# Designing a nanobody against a Bacillus colicin D immunity domain protein

The target is a colicin D immunity protein domain-containing protein from an unclassified Bacillus, and the sequence used may be just one domain of it. The binder is a nanobody (VHH).

Target sequence: MLDKYIKLIESFLKNEIGVAEFEKKYFKTFLNDPDEKELDEESFTILNDLFESVDCYWHECKPGEETDFEISEEQLRVDTQKALQGLYFLKRS

Starting nanobody: QVQLVESGGALVQPGGSLRLSCAASGFTSPNLPSRWYRQAPGKEREWVAGMRGYTGKTSYEDSVKGRFTISRDDARNTVYLQMNSLKPEDTAVYYCNVYDGEEYWGQGTQVTVSS

The predicted pose of the binder on its target:
Amino acid sequence: MLDKYIKLIESFLKNEIGVAEFEKKYFKTFLNDPDEKELDEESFTILNDLFESVDCYWHECKPGEETDFEISEEQLRVDTQKALQGLYFLKRS
Amino acid sequence: QVQLVESGGALVQPGGSLRLSCAASGFTSPNLPSRWYRQAPGKEREWVAGMRGYTGKTSYEDSVKGRFTISRDDARNTVYLQMNSLKPEDTAVYYCNVYDGEEYWGQGTQVTVSS
Repeated sequence: MLDKYIKLIESFLKNEIGVAEFEKKYFKTFLNDPDEKELDEESFTILNDLFESVDCYWHECKPGEETDFEISEEQLRVDTQKALQGLYFLKRS
Repeated sequence: QVQLVESGGALVQPGGSLRLSCAASGFTSPNLPSRWYRQAPGKEREWVAGMRGYTGKTSYEDSVKGRFTISRDDARNTVYLQMNSLKPEDTAVYYCNVYDGEEYWGQGTQVTVSS
């Protein structure tokens, strides 16, 4: 269940896919997840928080210029790394 | 084939209202983030309003806040900009922008606010 998210996130953080591809795949995966009902509350919170970060990403936002409305790729990568660490913790529990 | 077509631009008097439309077609994903920009003669294009794709949260440039409203009709794949209390300084070509891994732009629609 979490493995599909972990694999996608890892590919983005390893630069195997770019931010544009990550954004599209993350939205498709999270919003159309047939297993959403099986996600525990902690996992859903992590994935939803990341969803909100991805939704705020803007390609013209430079590091240090983030606002309540938009974030840079640098900030998105920070948020994505945080999400990944949380998912690893939950999977190992 | 991805297309954005703006319409609704016109000549209006100060204090008037207009509603701009941006019809989107050819996109593979619904609920895409969208923005309105404008460009006056001799000036750089400036952001006016934006809407996040999925949460739907909106934000506005300070000079239009309270006068302009961005909205969308997902069933029609159309983004709107309602413009009230128009001022001469709102005169510009208005562009719709939608992001789907790449930026897509419409051709623009002219808004002229003049006595």

The target's site combines helical residues, including Phe27, Leu31, Phe51, Glu52, Asp55 and Cys56, with loop residues such as Trp58, His59, Asp68, Phe69 and Glu70. Numbering runs sequentially along each chain rather than following an antibody scheme.

All structures and binding outcomes here are computed, not measured. Each design mutates the best nanobody so far, called the parent. The first parent has no reliable docked position.

## 1. Thr55Arg/Ser59Tyr

Thr55Arg/Ser59Tyr is predicted to worsen binding. Both mutations enlarge side chains in the binder's CDR2 loop, but neither version docks convincingly, so contacts cannot explain the difference. The parent stays.

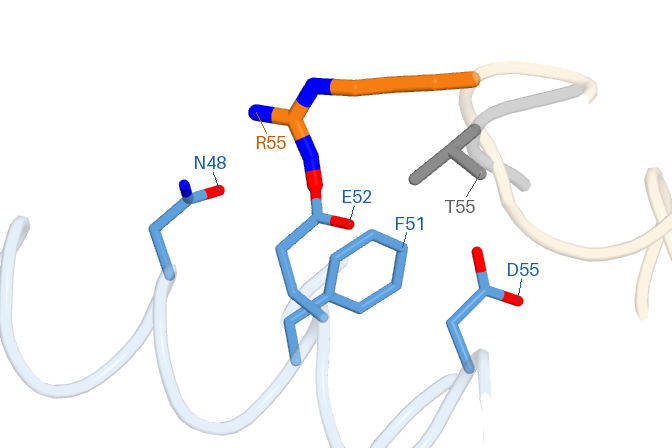
Thr55Arg near target Phe51, Glu52 and Asp55, with the old side chain gray, the new one orange and target residues blue. Each close-up shows one of several predicted models, with close polar atoms joined by dashes; a bond that most other predictions lack is treated as absent in the text.

## 2. Pro33Thr/Thr55Ile/Lys57Arg/Ser59Gly

With Pro33Thr/Thr55Ile/Lys57Arg/Ser59Gly, predicted affinity increases, and this becomes the parent. A defined binding mode appears. In CDR2, Ile55 rests against target Phe51 and Asp55, hydrogen bonding to the latter through its backbone, while Arg57 hydrogen bonds to the backbone of target Asp68. Gly59 grazes target Phe69, and Thr33 in CDR1 finds no lasting partner.

Isoleucine plausibly suits an aromatic neighbor better than polar threonine does, though the credit belongs to the whole set.

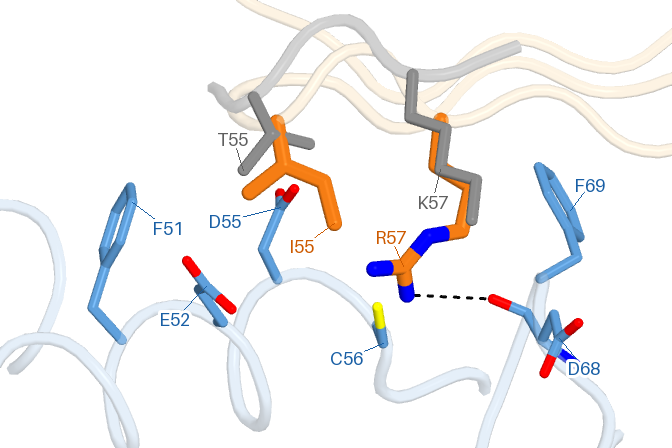
Thr55Ile and Lys57Arg with target Phe51, Glu52, Asp55 and Asp68.

## 3. Arg35Gly/Gly101Asp

Under Arg35Gly/Gly101Asp, interaction with the target is expected to be favored, and both mutations carry forward. In CDR1, Arg35 lay against target Trp58 and formed a salt bridge with Glu70, contacts that glycine gives up. Binder Arg52 takes over both roles, leaving target Asp55, and Thr33 also settles onto Trp58. Arg57 loses its bond to Asp68, while position 101 in CDR3 only brushes target Lys24 before and after.

Removing one arginine may make room for a better-placed one, although Asp101 could contribute too.

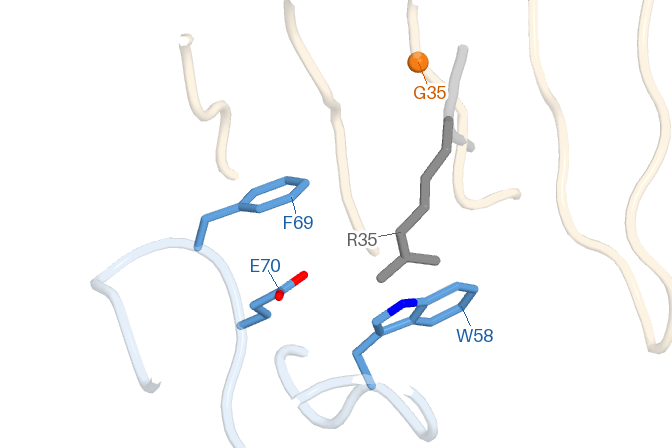
Arg35Gly with target Trp58, Phe69 and Glu70.

## 4. Thr33Val/Gly53Asn/Tyr99Trp

The predicted outcome for Thr33Val/Gly53Asn/Tyr99Trp is a large loss. Val33 drops threonine's contact with target Trp58, and binder Arg52 also leaves that ring, though Arg57 regains Asp68. Asn53 skims target Asp55 as glycine did, and Trp99 in CDR3 keeps tyrosine's contacts with Trp58 and His59. Poorer coverage of Trp58 is a plausible cause.

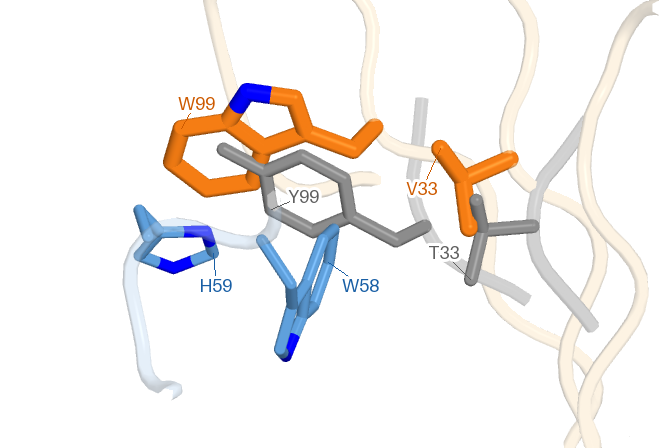
Tyr99Trp and Thr33Val beside target Trp58 and His59.

## 5. Gly53Asp/Arg57Val/Thr58Val/Tyr99Trp

Gly53Asp/Arg57Val/Thr58Val/Tyr99Trp produces much weaker modelled binding, with no dependable docking. In the parent, Arg57 pairs with target Glu52 and leans on Cys56. Valine cannot form that salt bridge, and Asp53 adds negative charge near target Asp55. Either could hurt on this acidic surface, as could the other two mutations.

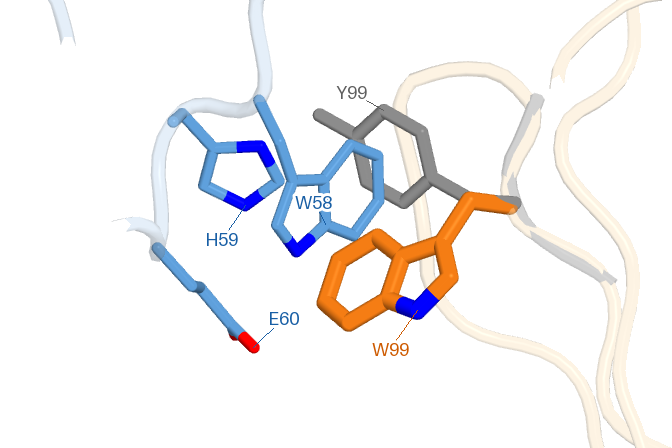
Tyr99Trp, laid onto the parent's pose, with target Trp58, His59 and Glu60.

## 6. Thr33Ser/Arg52Lys/Arg57Ile

For Thr33Ser/Arg52Lys/Arg57Ile, predicted binding worsens sharply and the pose becomes uncertain. The parent's Arg52 nestles against target Cys56, Trp58 and Phe69, bonding to the Phe69 backbone and pairing with Glu70. Lysine keeps the charge but lacks the flat guanidinium group that suits such a mixed role. Ile57 also forfeits the charge facing Glu52, and Ser33 offers Trp58 less surface, so the cause may be shared.

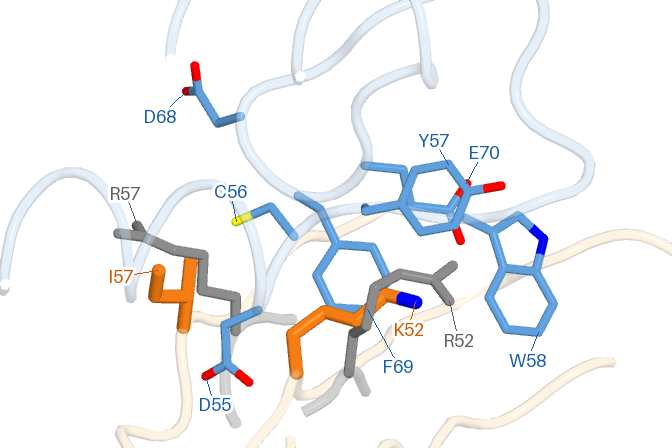
Arg52Lys and Arg57Ile among target Cys56, Trp58, Phe69 and Glu70.

## 7. Gly50Thr/Thr58Val/Gly59Ser

With Gly50Thr/Thr58Val/Gly59Ser, computed affinity falls steeply and no clear binding mode remains. All three CDR2 positions lightly touch target Phe69 in the parent. The glycines may leave space for its ring, which added side chains would take away.

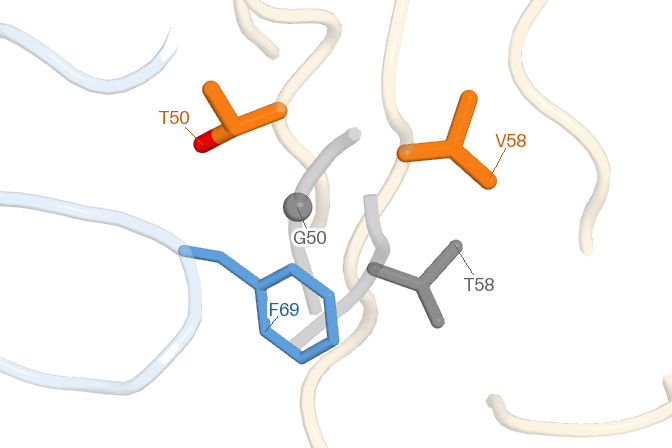
Gly50Thr and Thr58Val next to target Phe69.

## 8. Pro30Ser/Thr58Glu

Under Pro30Ser/Thr58Glu, the interaction is expected to be disfavored. Position 30 in CDR1 has no stable contact either way, and Glu58 grazes target Phe69 just as threonine did. Binder Glu103 moves away from the like-charged target Glu60, which should help, so the contacts leave this result unexplained.

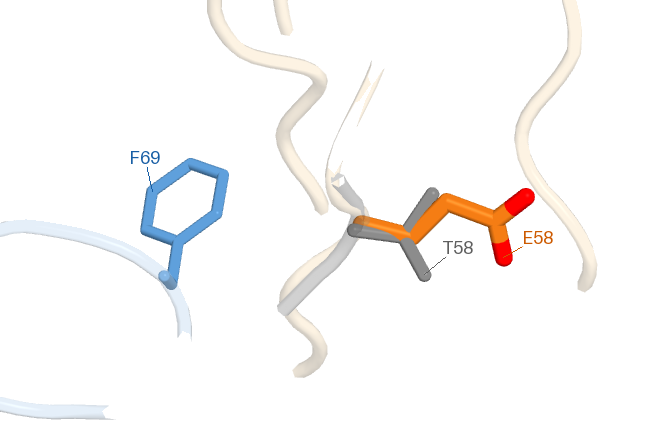
Thr58Glu beside target Phe69.

## 9. Thr33Pro/Arg57Lys/Gly59Ser/Asp101Gly

The modelled outcome for Thr33Pro/Arg57Lys/Gly59Ser/Asp101Gly is a heavy loss. These mutations restore starting residues at positions facing target Trp58, Glu52, Phe69 and Lys24, and docking becomes unreliable again. Binder Ile55 and Gly35 remain, so those two alone appear insufficient to hold the complex together.

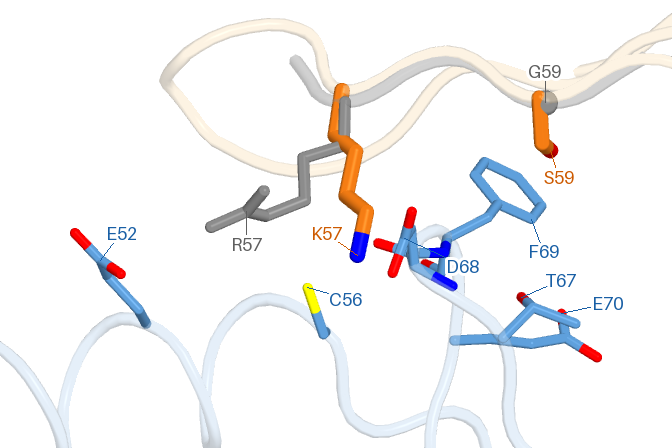
Arg57Lys and Gly59Ser, laid onto the parent's pose, with target Glu52, Cys56, Asp68 and Phe69.

## 10. Met51Phe/Gly53Pro/Tyr99Phe

Met51Phe/Gly53Pro/Tyr99Phe produces far weaker predicted binding and no settled pose. Met51 and Gly53 had only glancing contact with target Phe69 and Asp55, but they flank binder Arg52, so a bulky ring and a rigid proline might distort its loop. Phe99 also removes the hydroxyl from the ring that met target Trp58 and His59.

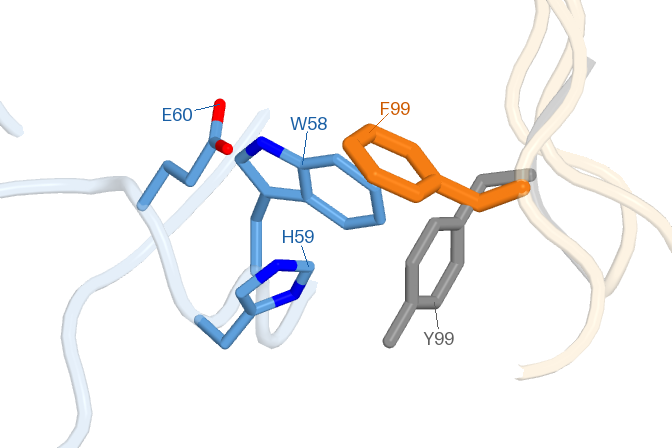
Tyr99Phe, laid onto the parent's pose, near target Trp58, His59 and Glu60.

## 11. Gly50Asn/Asp101Ala

For Gly50Asn/Asp101Ala, modelled binding worsens greatly, with no convincing placement. Asn50 adds bulk near target Phe69, while Ala101 removes a negative charge near target Lys24. Both original contacts were faint, but crowding or lost charge attraction could matter.

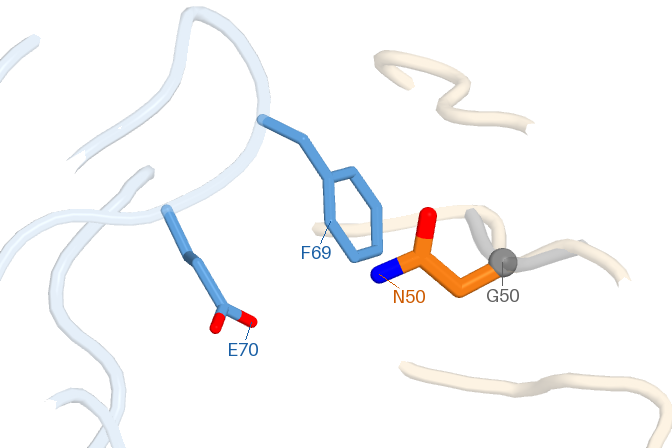
Gly50Asn, laid onto the parent's pose, near target Phe69 and Glu70.

## 12. Leu32Lys/Gly35Ser/Thr58Glu

With Leu32Lys/Gly35Ser/Thr58Glu, predicted affinity increases, making this the new parent. CDR1 positions 32 and 35 hold no lasting contact before or after, and position 58 still just skims target Phe69. Elsewhere, binder Arg57 recovers its hydrogen bond to the backbone of target Asp68, and binder Glu103 moves away from target Glu60.

The benefit looks indirect. Thr58Glu and the same charge relief also appeared in design 8, which fared worse, so neither guarantees a gain.

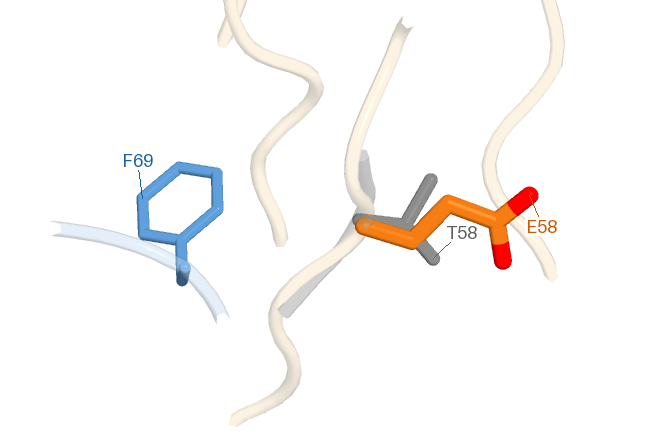
Thr58Glu with target Phe69.

## 13. Asn31Glu/Gly59Ile/Asp101Asn

Under Asn31Glu/Gly59Ile/Asp101Asn, the interaction is expected to be strongly disfavored, and the docking loses definition. Asn31 in CDR1 sat on target Phe27, and glutamate brings negative charge to an already acidic site. Ile59 may also crowd target Phe69, while Asn101 removes the charge near Lys24.

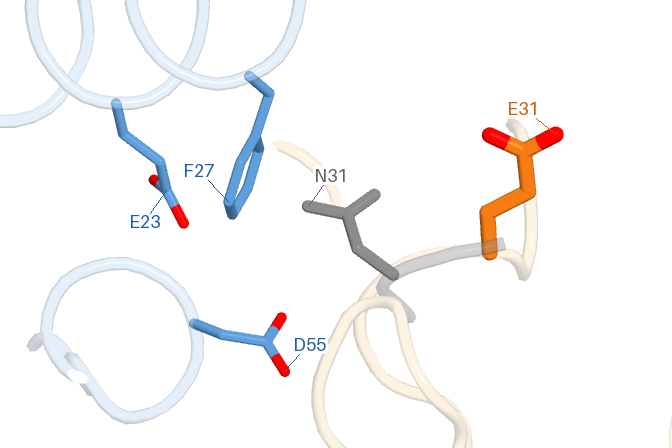
Asn31Glu with target Glu23, Phe27 and Asp55.

## 14. Thr33Trp/Gly50Val/Tyr54Lys/Glu58Val

The computed outcome for Thr33Trp/Gly50Val/Tyr54Lys/Glu58Val is a major loss, without a trustworthy pose. The parent's Tyr54 in CDR2 covers target Phe27, Leu31 and Phe51, and also meets Asp55, bonding to it through its backbone. Charged, flexible lysine seems a poor substitute on this largely hydrophobic patch. Added bulk at binder positions 33 and 50 could be equally responsible.

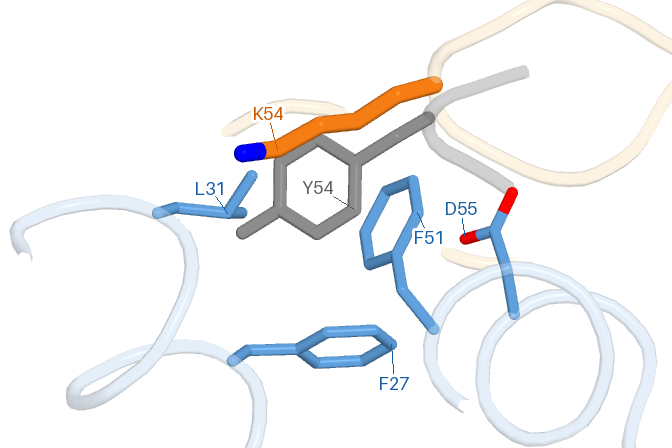
Tyr54Lys, laid onto the parent's pose, with target Phe27, Leu31, Phe51 and Asp55.

## 15. Gly53Pro/Gly59Asp/Asp101Ala

Gly53Pro/Gly59Asp/Asp101Ala produces much weaker predicted binding. Pro53 still brushes target Asp55, and Ala101 loses touch with Lys24. Asp59 presses on target Phe69 more than glycine did, but the binder shifts. Its framework residue Trp47 leaves Phe69, and Arg52 loses both Trp58 and its bond to the Phe69 backbone. The new contact may come at the cost of more valuable ones.

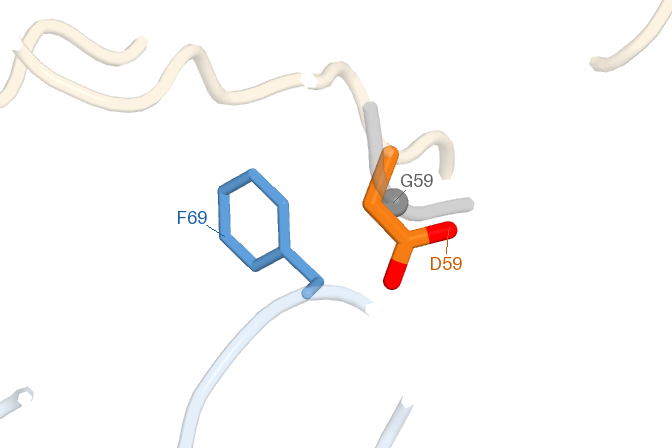
Gly59Asp against target Phe69.

## 16. Pro30Ser/Asn31Gly

For Pro30Ser/Asn31Gly, predicted binding roughly holds, and the parent stays. Position 30 remains free of steady contacts, Gly31 gives up asparagine's contact with target Phe27, and binder Glu103 returns toward target Glu60. This edge of the interface appears forgiving.

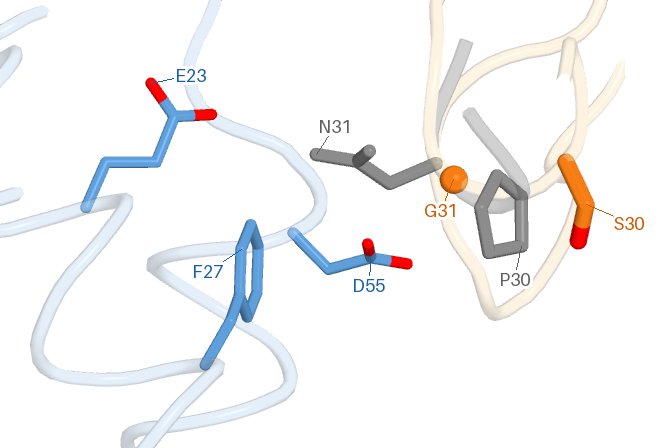
Asn31Gly and Pro30Ser near target Glu23, Phe27 and Asp55.

## 17. Gly50Lys/Gly56Asp/Gly59Ser

With Gly50Lys/Gly56Asp/Gly59Ser, computed affinity drops sharply and no reliable pose is found. Lys50 and Ser59 add side chains where glycines skimmed target Phe69, and Asp56 puts a like charge near target Asp55. Crowding, repulsion and reduced loop flexibility are all possible causes.

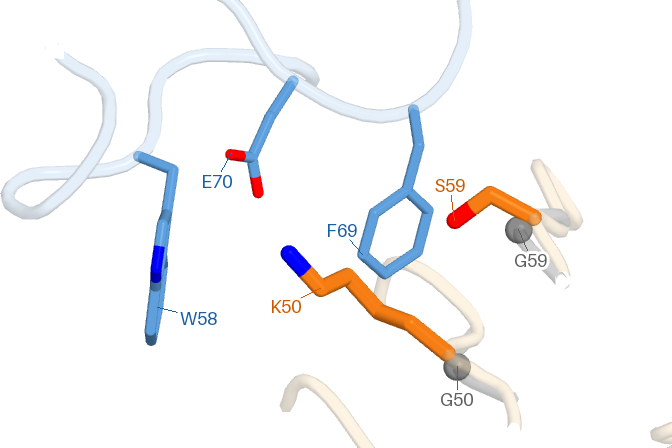
Gly50Lys and Gly59Ser, laid onto the parent's pose, with target Trp58, Phe69 and Glu70.

## What this target wants

The best nanobody is design 12, carrying Leu32Lys/Pro33Thr/Arg35Ser/Thr55Ile/Lys57Arg/Thr58Glu/Ser59Gly/Gly101Asp. It is predicted to bind far better than the start, with moderate confidence in its interface.

Final sequence: QVQLVESGGALVQPGGSLRLSCAASGFTSPNKTSSWYRQAPGKEREWVAGMRGYIGREGYEDSVKGRFTISRDDARNTVYLQMNSLKPEDTAVYYCNVYDDEEYWGQGTQVTVSS

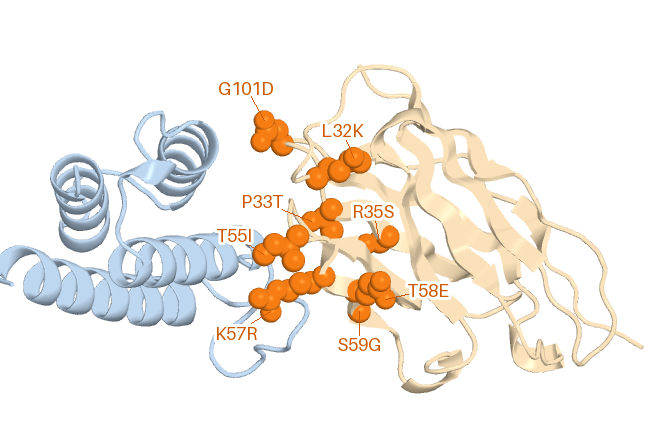
The final complex, with the target pale blue, the binder pale orange and side chains that differ from the start as orange spheres.

The predictions favor an interface centered on CDR2. Binder Tyr54 and Ile55 supply aromatic and aliphatic surface around target Phe51, with backbone hydrogen bonds to Asp55. Arginines at 52 and 57 pair with target Glu70 and Glu52 while also bonding to the target's backbone. Binder Thr33, Arg52 and Tyr99 surround target Trp58, and framework Trp47 rests on Phe69.

They also favor room: glycine at binder positions 50 and 59 beside target Phe69, glycine at 53, and a small residue at 35. Asp101 is worth keeping, though its role is unclear. Because every mutation came with others, these preferences are inferences, but the models argue against crowding Phe69, uncovering Trp58, replacing the CDR2 arginines or adding acidic side chains near target Asp55.